# Variants of a minibinder against an AlpA family phage regulatory protein

The target is an AlpA family phage regulatory protein from Pseudomonadota.

Target sequence: MNSLPATDGGSPRVIFIEQLADLIGKTPATIRTFVSKAQYRHLIPPPFKMPHSRRLCWYEHEVFAWIEQSHRGQQ

Starting binder sequence: GPLPPLSDDTFVRYAELFDAAMRARARGRPIPRSVARAIAAISPYDMRRFLSQVPSPEARRDFADEYDYVLANQ

Co-folded model of the target and the binder:
């Protein structure tokens, strides 16, 4: 019992399209459009959906990691 | 029949122009002049091509409304 999985110390925070829009500087309209087209999905962080829901979700830590990777690639 | 599609580069550029305009207005800031000019230069035909490639009805309405706003305020 000496170690716990990295995620047991707290639940990952889930954010939705409005919070994502603020974080990456795109509008919900653009995010919905890019999610719907395979050729544009690399322009936004990959979403997931909860069971029995069409609601787009993101893990906040994955969004921040994606932002950091995109920022480094633009330098 | 369907309109000829915009190139991927042009489609993304239009979406980014509208993003910049809508974000500025949401923050109570004026639309940057270069952005407003670029949006106003989109012909009605090319705007129809852009909107035809946007699958979300909500997104189409948001983009169309912003285009109309920019034209009315030039």
């Amino acid at each position: 019992m000496n170690s716990l999985p990295a995620t047991d110390g707290g639940s990952p925070r889930v954010i939705f399209i409005e919070q994502l829009a603020d974080l990456i500087g795109k509008t919900p309209a653009t995010i919905r459009t890019f999610v719907s087209k395979a050729q544009y999905r690399h322009l936004i962080p990959p979403p997931f959906k909860m069971p029995h829901s069409r609601r787009l979700c993101w893990y906040e830590h994955e969004v921040f990691a994606w932002i950091e990777q995109s920022h480094r690639g633009q330098q | 029949g369907p309109l000829p599609p915009l190139s991927d580069d042009t489609f993304v550029r239009y979406a980014e122009l509208f993003d910049a305009a809508m974000r500025a207005r949401a923050r109570g800031r004026p639309i940057p002049r270069s952005v407003a000019r670029a949006i106003a230069a989109i012909s009605p035909y090319d705007m129809r091509r852009f909107l035809s490639q946007v699958p979300s009805p909500e997104a189409r309405r948001d983009f169309a409304d912003e285009y109309d706003y920019v034209l009315a305020n030039q």

All structures and binding outcomes described here are computed predictions, not measurements.

## Asp19Glu

Binder Asp19, in helix 1, lies against target Lys26, Thr27 and Thr30 and hydrogen-bonds to both threonines. Lengthening it to glutamate is predicted to be deleterious, so the starting sequence remains the working design. The mutant has no reliable bound model. Since the charge is conserved, the extra methylene probably misplaces the carboxylate.

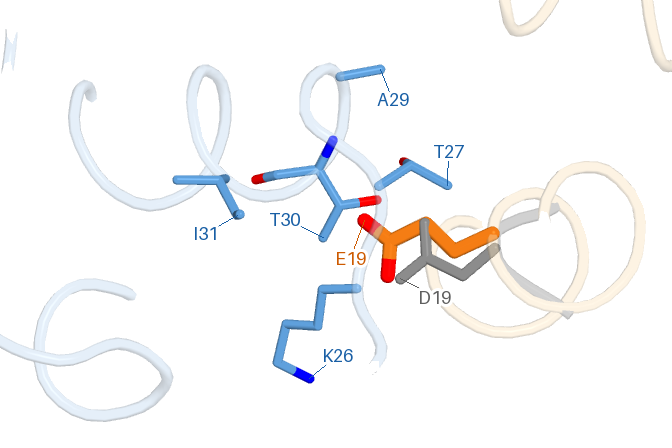
Asp19Glu overlaid on the earlier pose near target Thr27 and Thr30, with the old side chain gray, the new one orange and target residues blue. Here and below, any dashes link polar atoms that lie close in one sampled model; the text counts only contacts that most of the models share.

## Asp8Glu/Phe11His/Phe63Leu

In binder helix 1, Asp8 hydrogen-bonds to target Tyr40 and Phe11 rests on target Thr33 and Tyr40; in helix 4, Phe63 meets target Ala29. Together the changes are predicted to be deleterious and are dropped. The binder's placement becomes uncertain, perhaps through lost hydrophobic packing, though this mutant cannot separate the three effects.

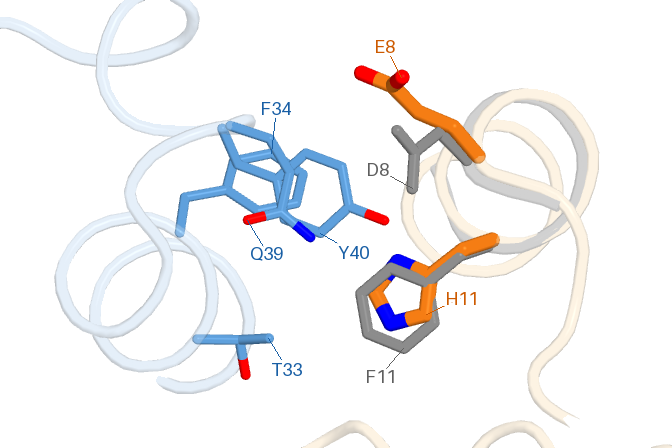
Asp8Glu and Phe11His overlaid on the earlier pose near target Thr33 and Tyr40.

## Ala15Trp

Binder Ala15, in helix 1, touches target Phe34. Tryptophan here is predicted to be deleterious, and alanine stays. No dependable complex emerges, plausibly because the indole is too large for the space beside the target's ring.

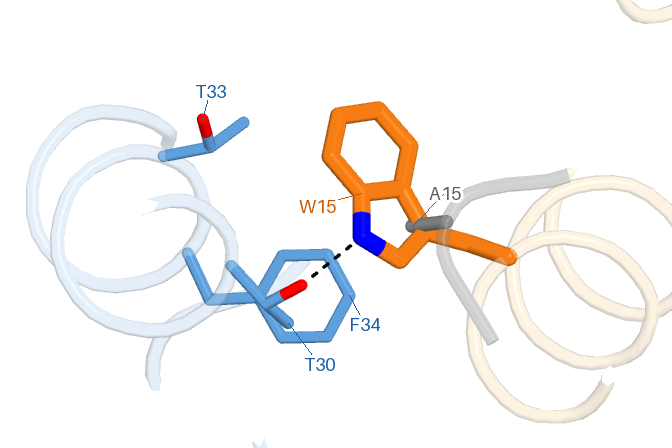
Ala15Trp with target Thr30, Thr33 and Phe34.

## Phe11His

This mutant alters only binder Phe11, which contacts target Thr33 and Tyr40. The change is predicted to be deleterious and is not kept. The binding mode is unresolved, but a smaller, more polar ring likely covers this surface less well.

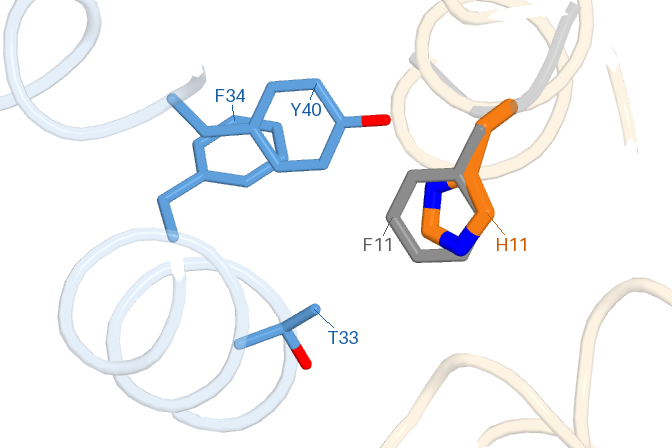
Phe11His overlaid on the earlier pose near target Thr33, Phe34 and Tyr40.

## Pro55Asp

Pro55, in a binder loop, only grazes target Ser36 and Lys37. Aspartate is predicted to be beneficial and enters the working design. It packs against and hydrogen-bonds to target Ser36 and forms a salt bridge with Lys37, while binder Asp62 gains contact with target Ala29. The gain probably comes from engaging polar groups that proline's side chain cannot pair with.

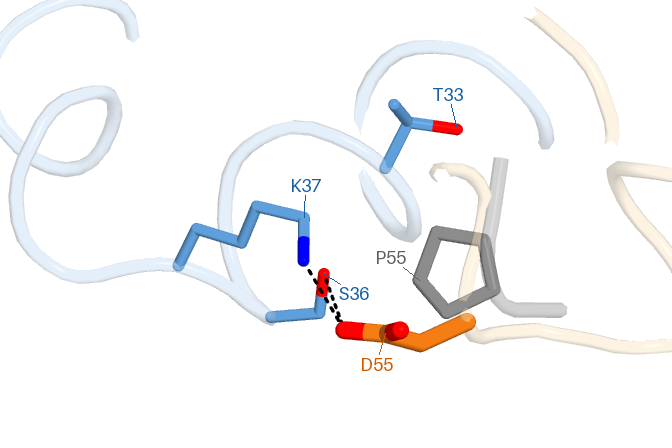
Pro55Asp with target Ser36 and Lys37.

## Asp19Leu

Binder Asp19 now hydrogen-bonds to the backbone of target Thr27 as well as the Thr27 and Thr30 side chains. Substituting leucine is predicted to be strongly deleterious, so aspartate is retained. The mutant cannot be placed reliably. Leucine has a similar branched shape but accepts no side-chain hydrogen bonds, suggesting that polarity matters here.

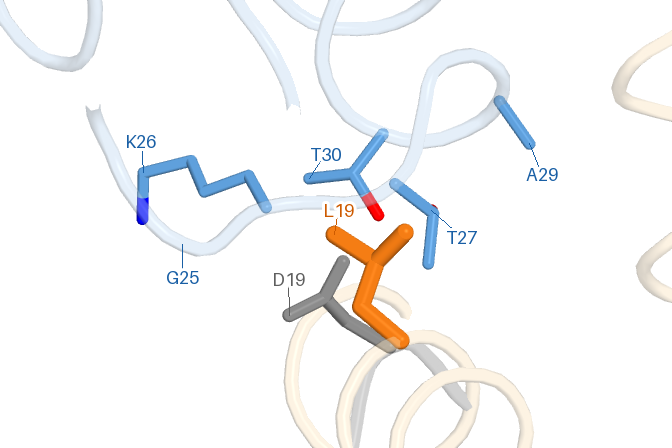
Asp19Leu overlaid on the earlier pose near target Lys26, Thr27 and Thr30.

## Phe11Trp/Val12Leu/Phe63Ile

Binder Val12, in helix 1, nestles among target Phe34, Tyr40 and Leu43; binder Phe11 meets target Thr33 and Tyr40, and binder Phe63 meets target Ala29. The combination is predicted to be strongly deleterious and is discarded. It yields no trustworthy complex. All three residues remain hydrophobic, which points to poor shape matching at one or more sites.

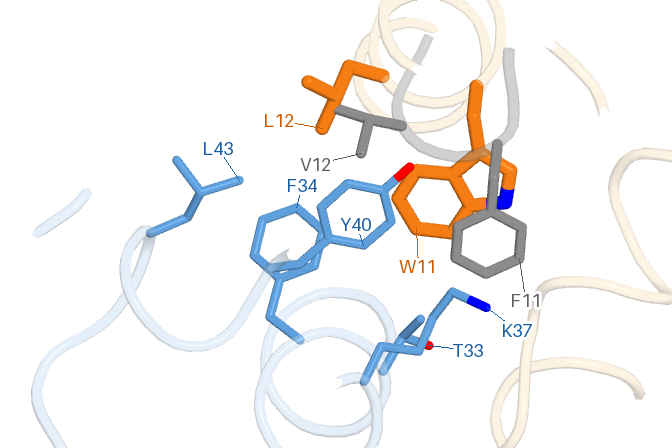
Phe11Trp and Val12Leu with target Phe34, Tyr40 and Leu43.

## Phe18Leu/Asp55Glu/Ser56Asp

Binder Phe18, in helix 1, has no consistent target contact. In the loop, Asp55 engages target Ser36 and Lys37, and binder Ser56 touches target Arg32. This mutant is predicted to be beneficial, and all three changes are carried forward.

Leu18 still lacks a consistent contact. Glu55 keeps the salt bridge to target Lys37 but loses the Ser36 hydrogen bond, and binder Asp62 loses its packing against target Ala29. Binder Asp56 remains against target Arg32. Added negative charge near that arginine may help, but no single change can be credited.

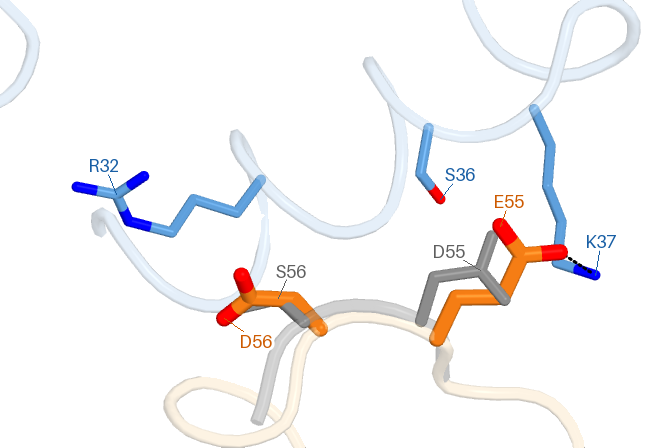
Asp55Glu and Ser56Asp with target Arg32, Ser36 and Lys37.

## Ala59Thr

Binder Ala59, in helix 4, sits against target Ala29. Threonine is predicted to be strongly deleterious and is not adopted. It still touches Ala29, but binder Asp56 loses contact with target Arg32. The branched side chain may wedge apart two closely fitting surfaces.

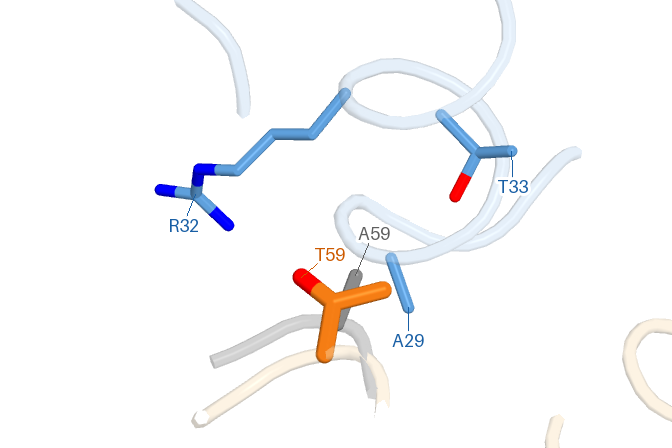
Ala59Thr with target Ala29, Arg32 and Thr33.

## Glu55Arg

Binder Glu55 forms a salt bridge with target Lys37. Reversing its charge is predicted to be deleterious, and glutamate stays. Arginine contacts target Ser36 instead, and the lost ion pair, possibly with repulsion from the lysine, is the likely cost.

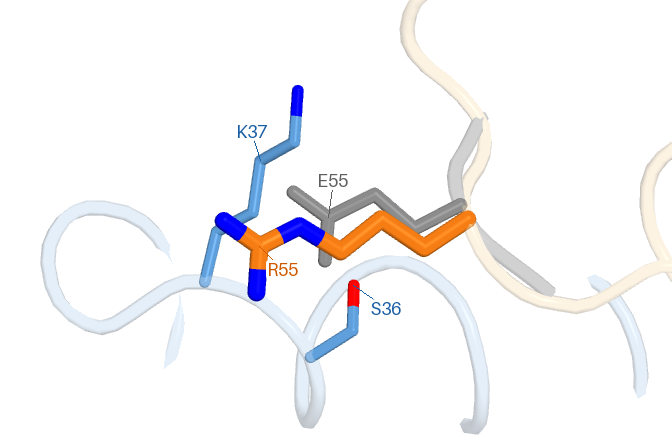
Glu55Arg with target Ser36 and Lys37.

## Phe11Trp

Binder Phe11, lying on target Thr33 and Tyr40, is here enlarged on its own. The change is predicted to be strongly deleterious and is dropped. No bound arrangement is well defined. Taken with the histidine result, this suggests that aromaticity is insufficient without a close match in size and polarity.

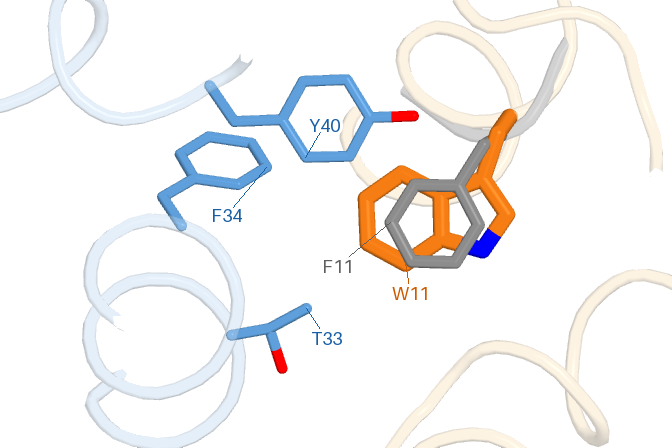
Phe11Trp with target Thr33, Phe34 and Tyr40.

## Asp62Phe

Binder Asp62, in helix 4, makes only glancing contact with target Ala29. Phenylalanine is predicted to be neutral, leaving the working design unchanged. Its contact is equally marginal, although binder Phe63 now reaches target Thr30. Position 62 appears too peripheral to matter much.

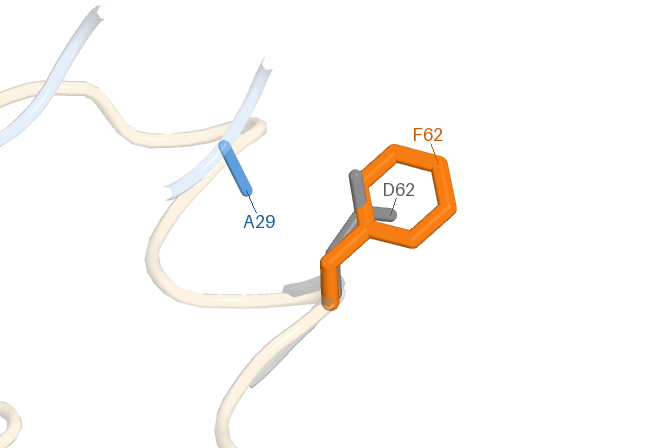
Asp62Phe with target Ala29.

## Asp8Leu/Phe11Met/Phe63Ser

Binder Asp8 hydrogen-bonds to target Tyr40, while binder Phe11 covers target Thr33 and Tyr40 and binder Phe63 covers target Ala29 and Thr33. Replacing all three is predicted to be strongly deleterious, and none of the changes is kept. The model gives no credible placement. Removing a hydrogen-bond acceptor and two rings probably costs too much, though their shares are unknown.

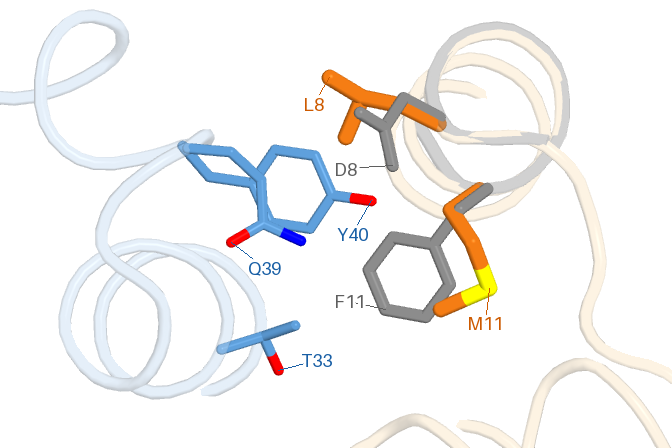
Asp8Leu and Phe11Met overlaid on the earlier pose near target Thr33 and Tyr40.

## Val12Arg

Binder Val12 occupies the hydrophobic patch of target Phe34, Tyr40 and Leu43. Arginine is predicted to be strongly deleterious, so valine remains. Of those partners, arginine retains only Leu43. Elsewhere, the backbone of binder Asp8 gains a hydrogen bond to target Tyr40, and binder Phe11 reaches target Lys37. These apparently cannot offset putting a long, charged side chain on a nonpolar patch.

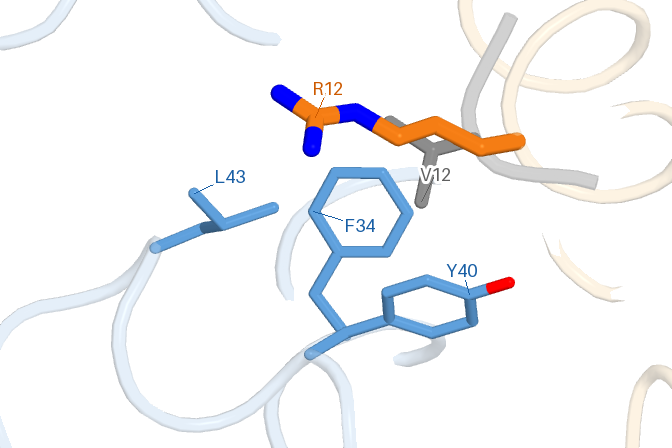
Val12Arg with target Phe34, Tyr40 and Leu43.

## Phe11Met/Glu58Gln/Phe63Tyr

Binder Phe11 contacts target Thr33 and Tyr40. In helix 4, Glu58 brushes target Arg32, and binder Phe63 rests on target Ala29 and Thr33. The mutant is predicted to be deleterious and is set aside. Met11 scarcely reaches target Tyr40, binder Gln58 stays marginal, and binder Tyr63 hydrogen-bonds to target Thr30 and Thr33. Lost packing may outweigh the new bonds, but the effects are not isolated.

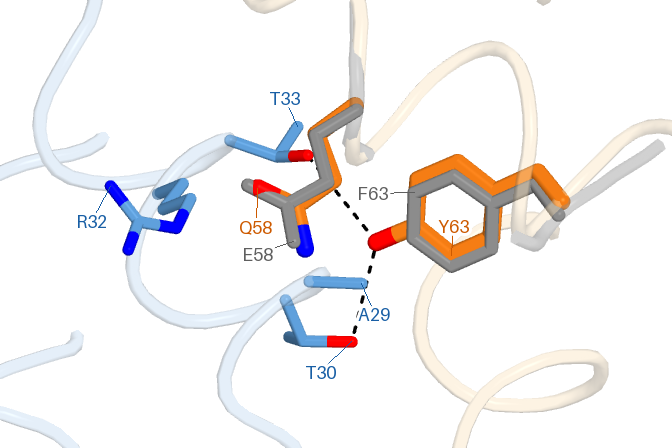
Glu58Gln and Phe63Tyr with target Thr30, Arg32 and Thr33.

## Phe11Leu

Leucine replaces the binder ring that lies on target Thr33 and Tyr40. This is predicted to be strongly deleterious, and Phe11 is retained. The mutant's position on the target is uncertain. Hydrophobicity alone seems inadequate: with histidine and tryptophan also disfavored, the site likely needs a flat, nonpolar ring of phenylalanine's size.

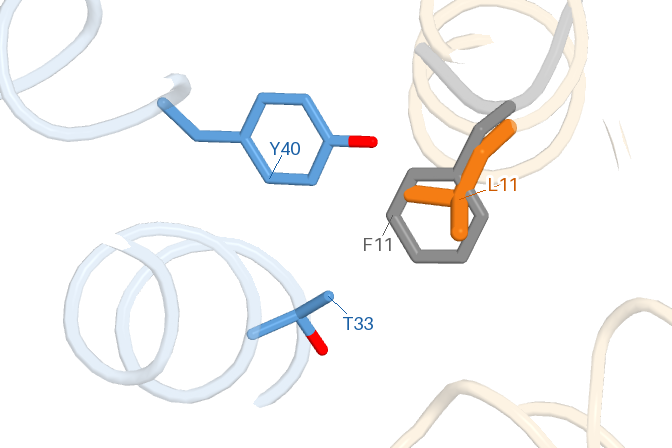
Phe11Leu with target Thr33 and Tyr40.

## Asp46Asn

Binder Asp46, in helix 3, makes no persistent contact with the target. The change to its amide is predicted to be neutral and is not carried forward. Asparagine gains no contact, so this charge probably lies too far away to contribute.

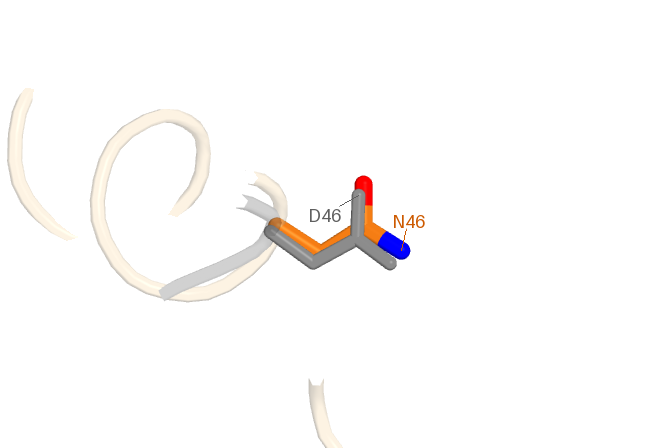
Asp46Asn, with no target residue near enough to be shown.

## Ala15Val

Binder Ala15 presents a methyl group to target Phe34. Valine is predicted to be beneficial and joins the working design. It contacts both Thr30 and Phe34 of the target, although binder Asp19 no longer touches target Lys26. Valine likely fills a small gap that alanine leaves open and tryptophan overfills.

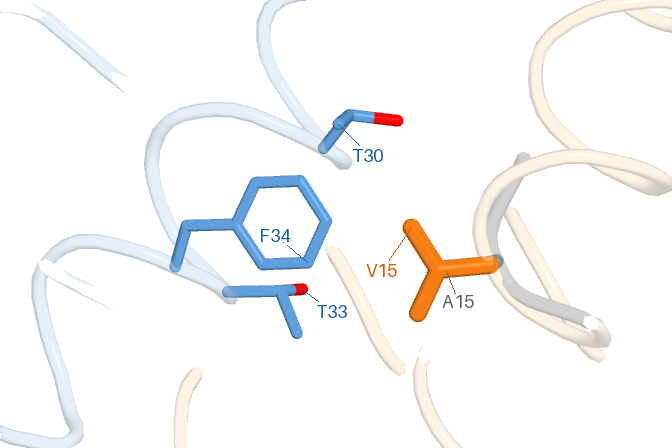
Ala15Val with target Thr30, Thr33 and Phe34.

## Asp19Ala

Binder Asp19 hydrogen-bonds to target Thr27, including its backbone, and to Thr30. Truncation is predicted to be strongly deleterious, and aspartate stays. Alanine hardly reaches either threonine. Binder Val12 also loses target Leu43, binder Met22 loses target Thr27, and binder Arg23 loses its hydrogen bond to the target Gly25 backbone. These wider losses suggest that the short carboxylate helps seat all of helix 1.

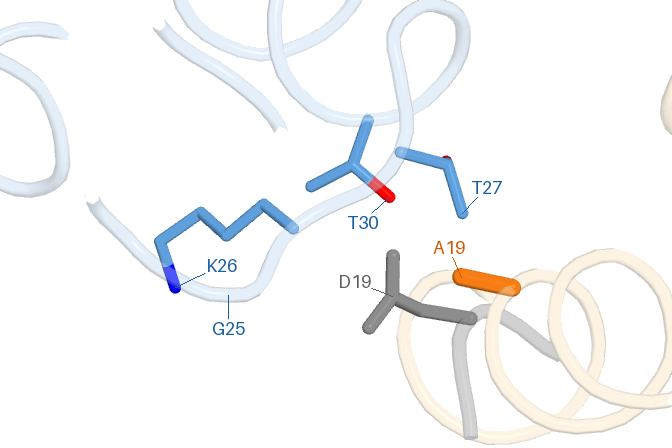
Asp19Ala with target Gly25, Thr27 and Thr30.

## Final design

The best design carries Ala15Val/Phe18Leu/Pro55Glu/Ser56Asp. Together these are predicted to be strongly beneficial relative to the start, and the interface is modelled with confidence.

Final binder sequence: GPLPPLSDDTFVRYVELLDAAMRARARGRPIPRSVARAIAAISPYDMRRFLSQVEDPEARRDFADEYDYVLANQ

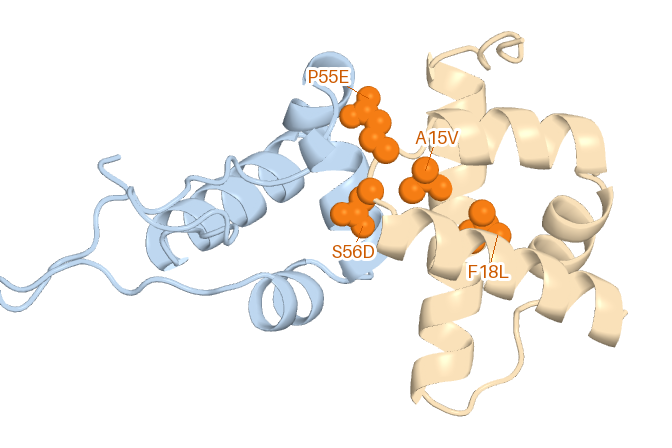
The final complex, with the target pale blue, the binder pale orange and side chains that differ from the start as orange spheres.

## What the predictions favor

Binder helix 1 carries much of the interface. The predictions favor phenylalanine at position 11 against target Thr33 and Tyr40, and compact valines at 12 and 15 around target Phe34. At 19 they favor aspartate, hydrogen-bonded to target Thr27 and Thr30. Binder Asp8 and Phe63 also make contacts but are never changed alone, so their requirements are less certain.

In the binder loop, an acidic residue at 55 is favored beside target Lys37, although the final model shows packing there without a salt bridge. An acid at 56 near target Arg32 may help. In helix 4, a small alanine at 59 suits the close approach to target Ala29, while the changes tried at binder positions 46 and 62 make little difference.

The predictions argue against replacing binder Phe11 or Asp19, even conservatively, and against arginine at 12 or 55, tryptophan at 15 and threonine at 59.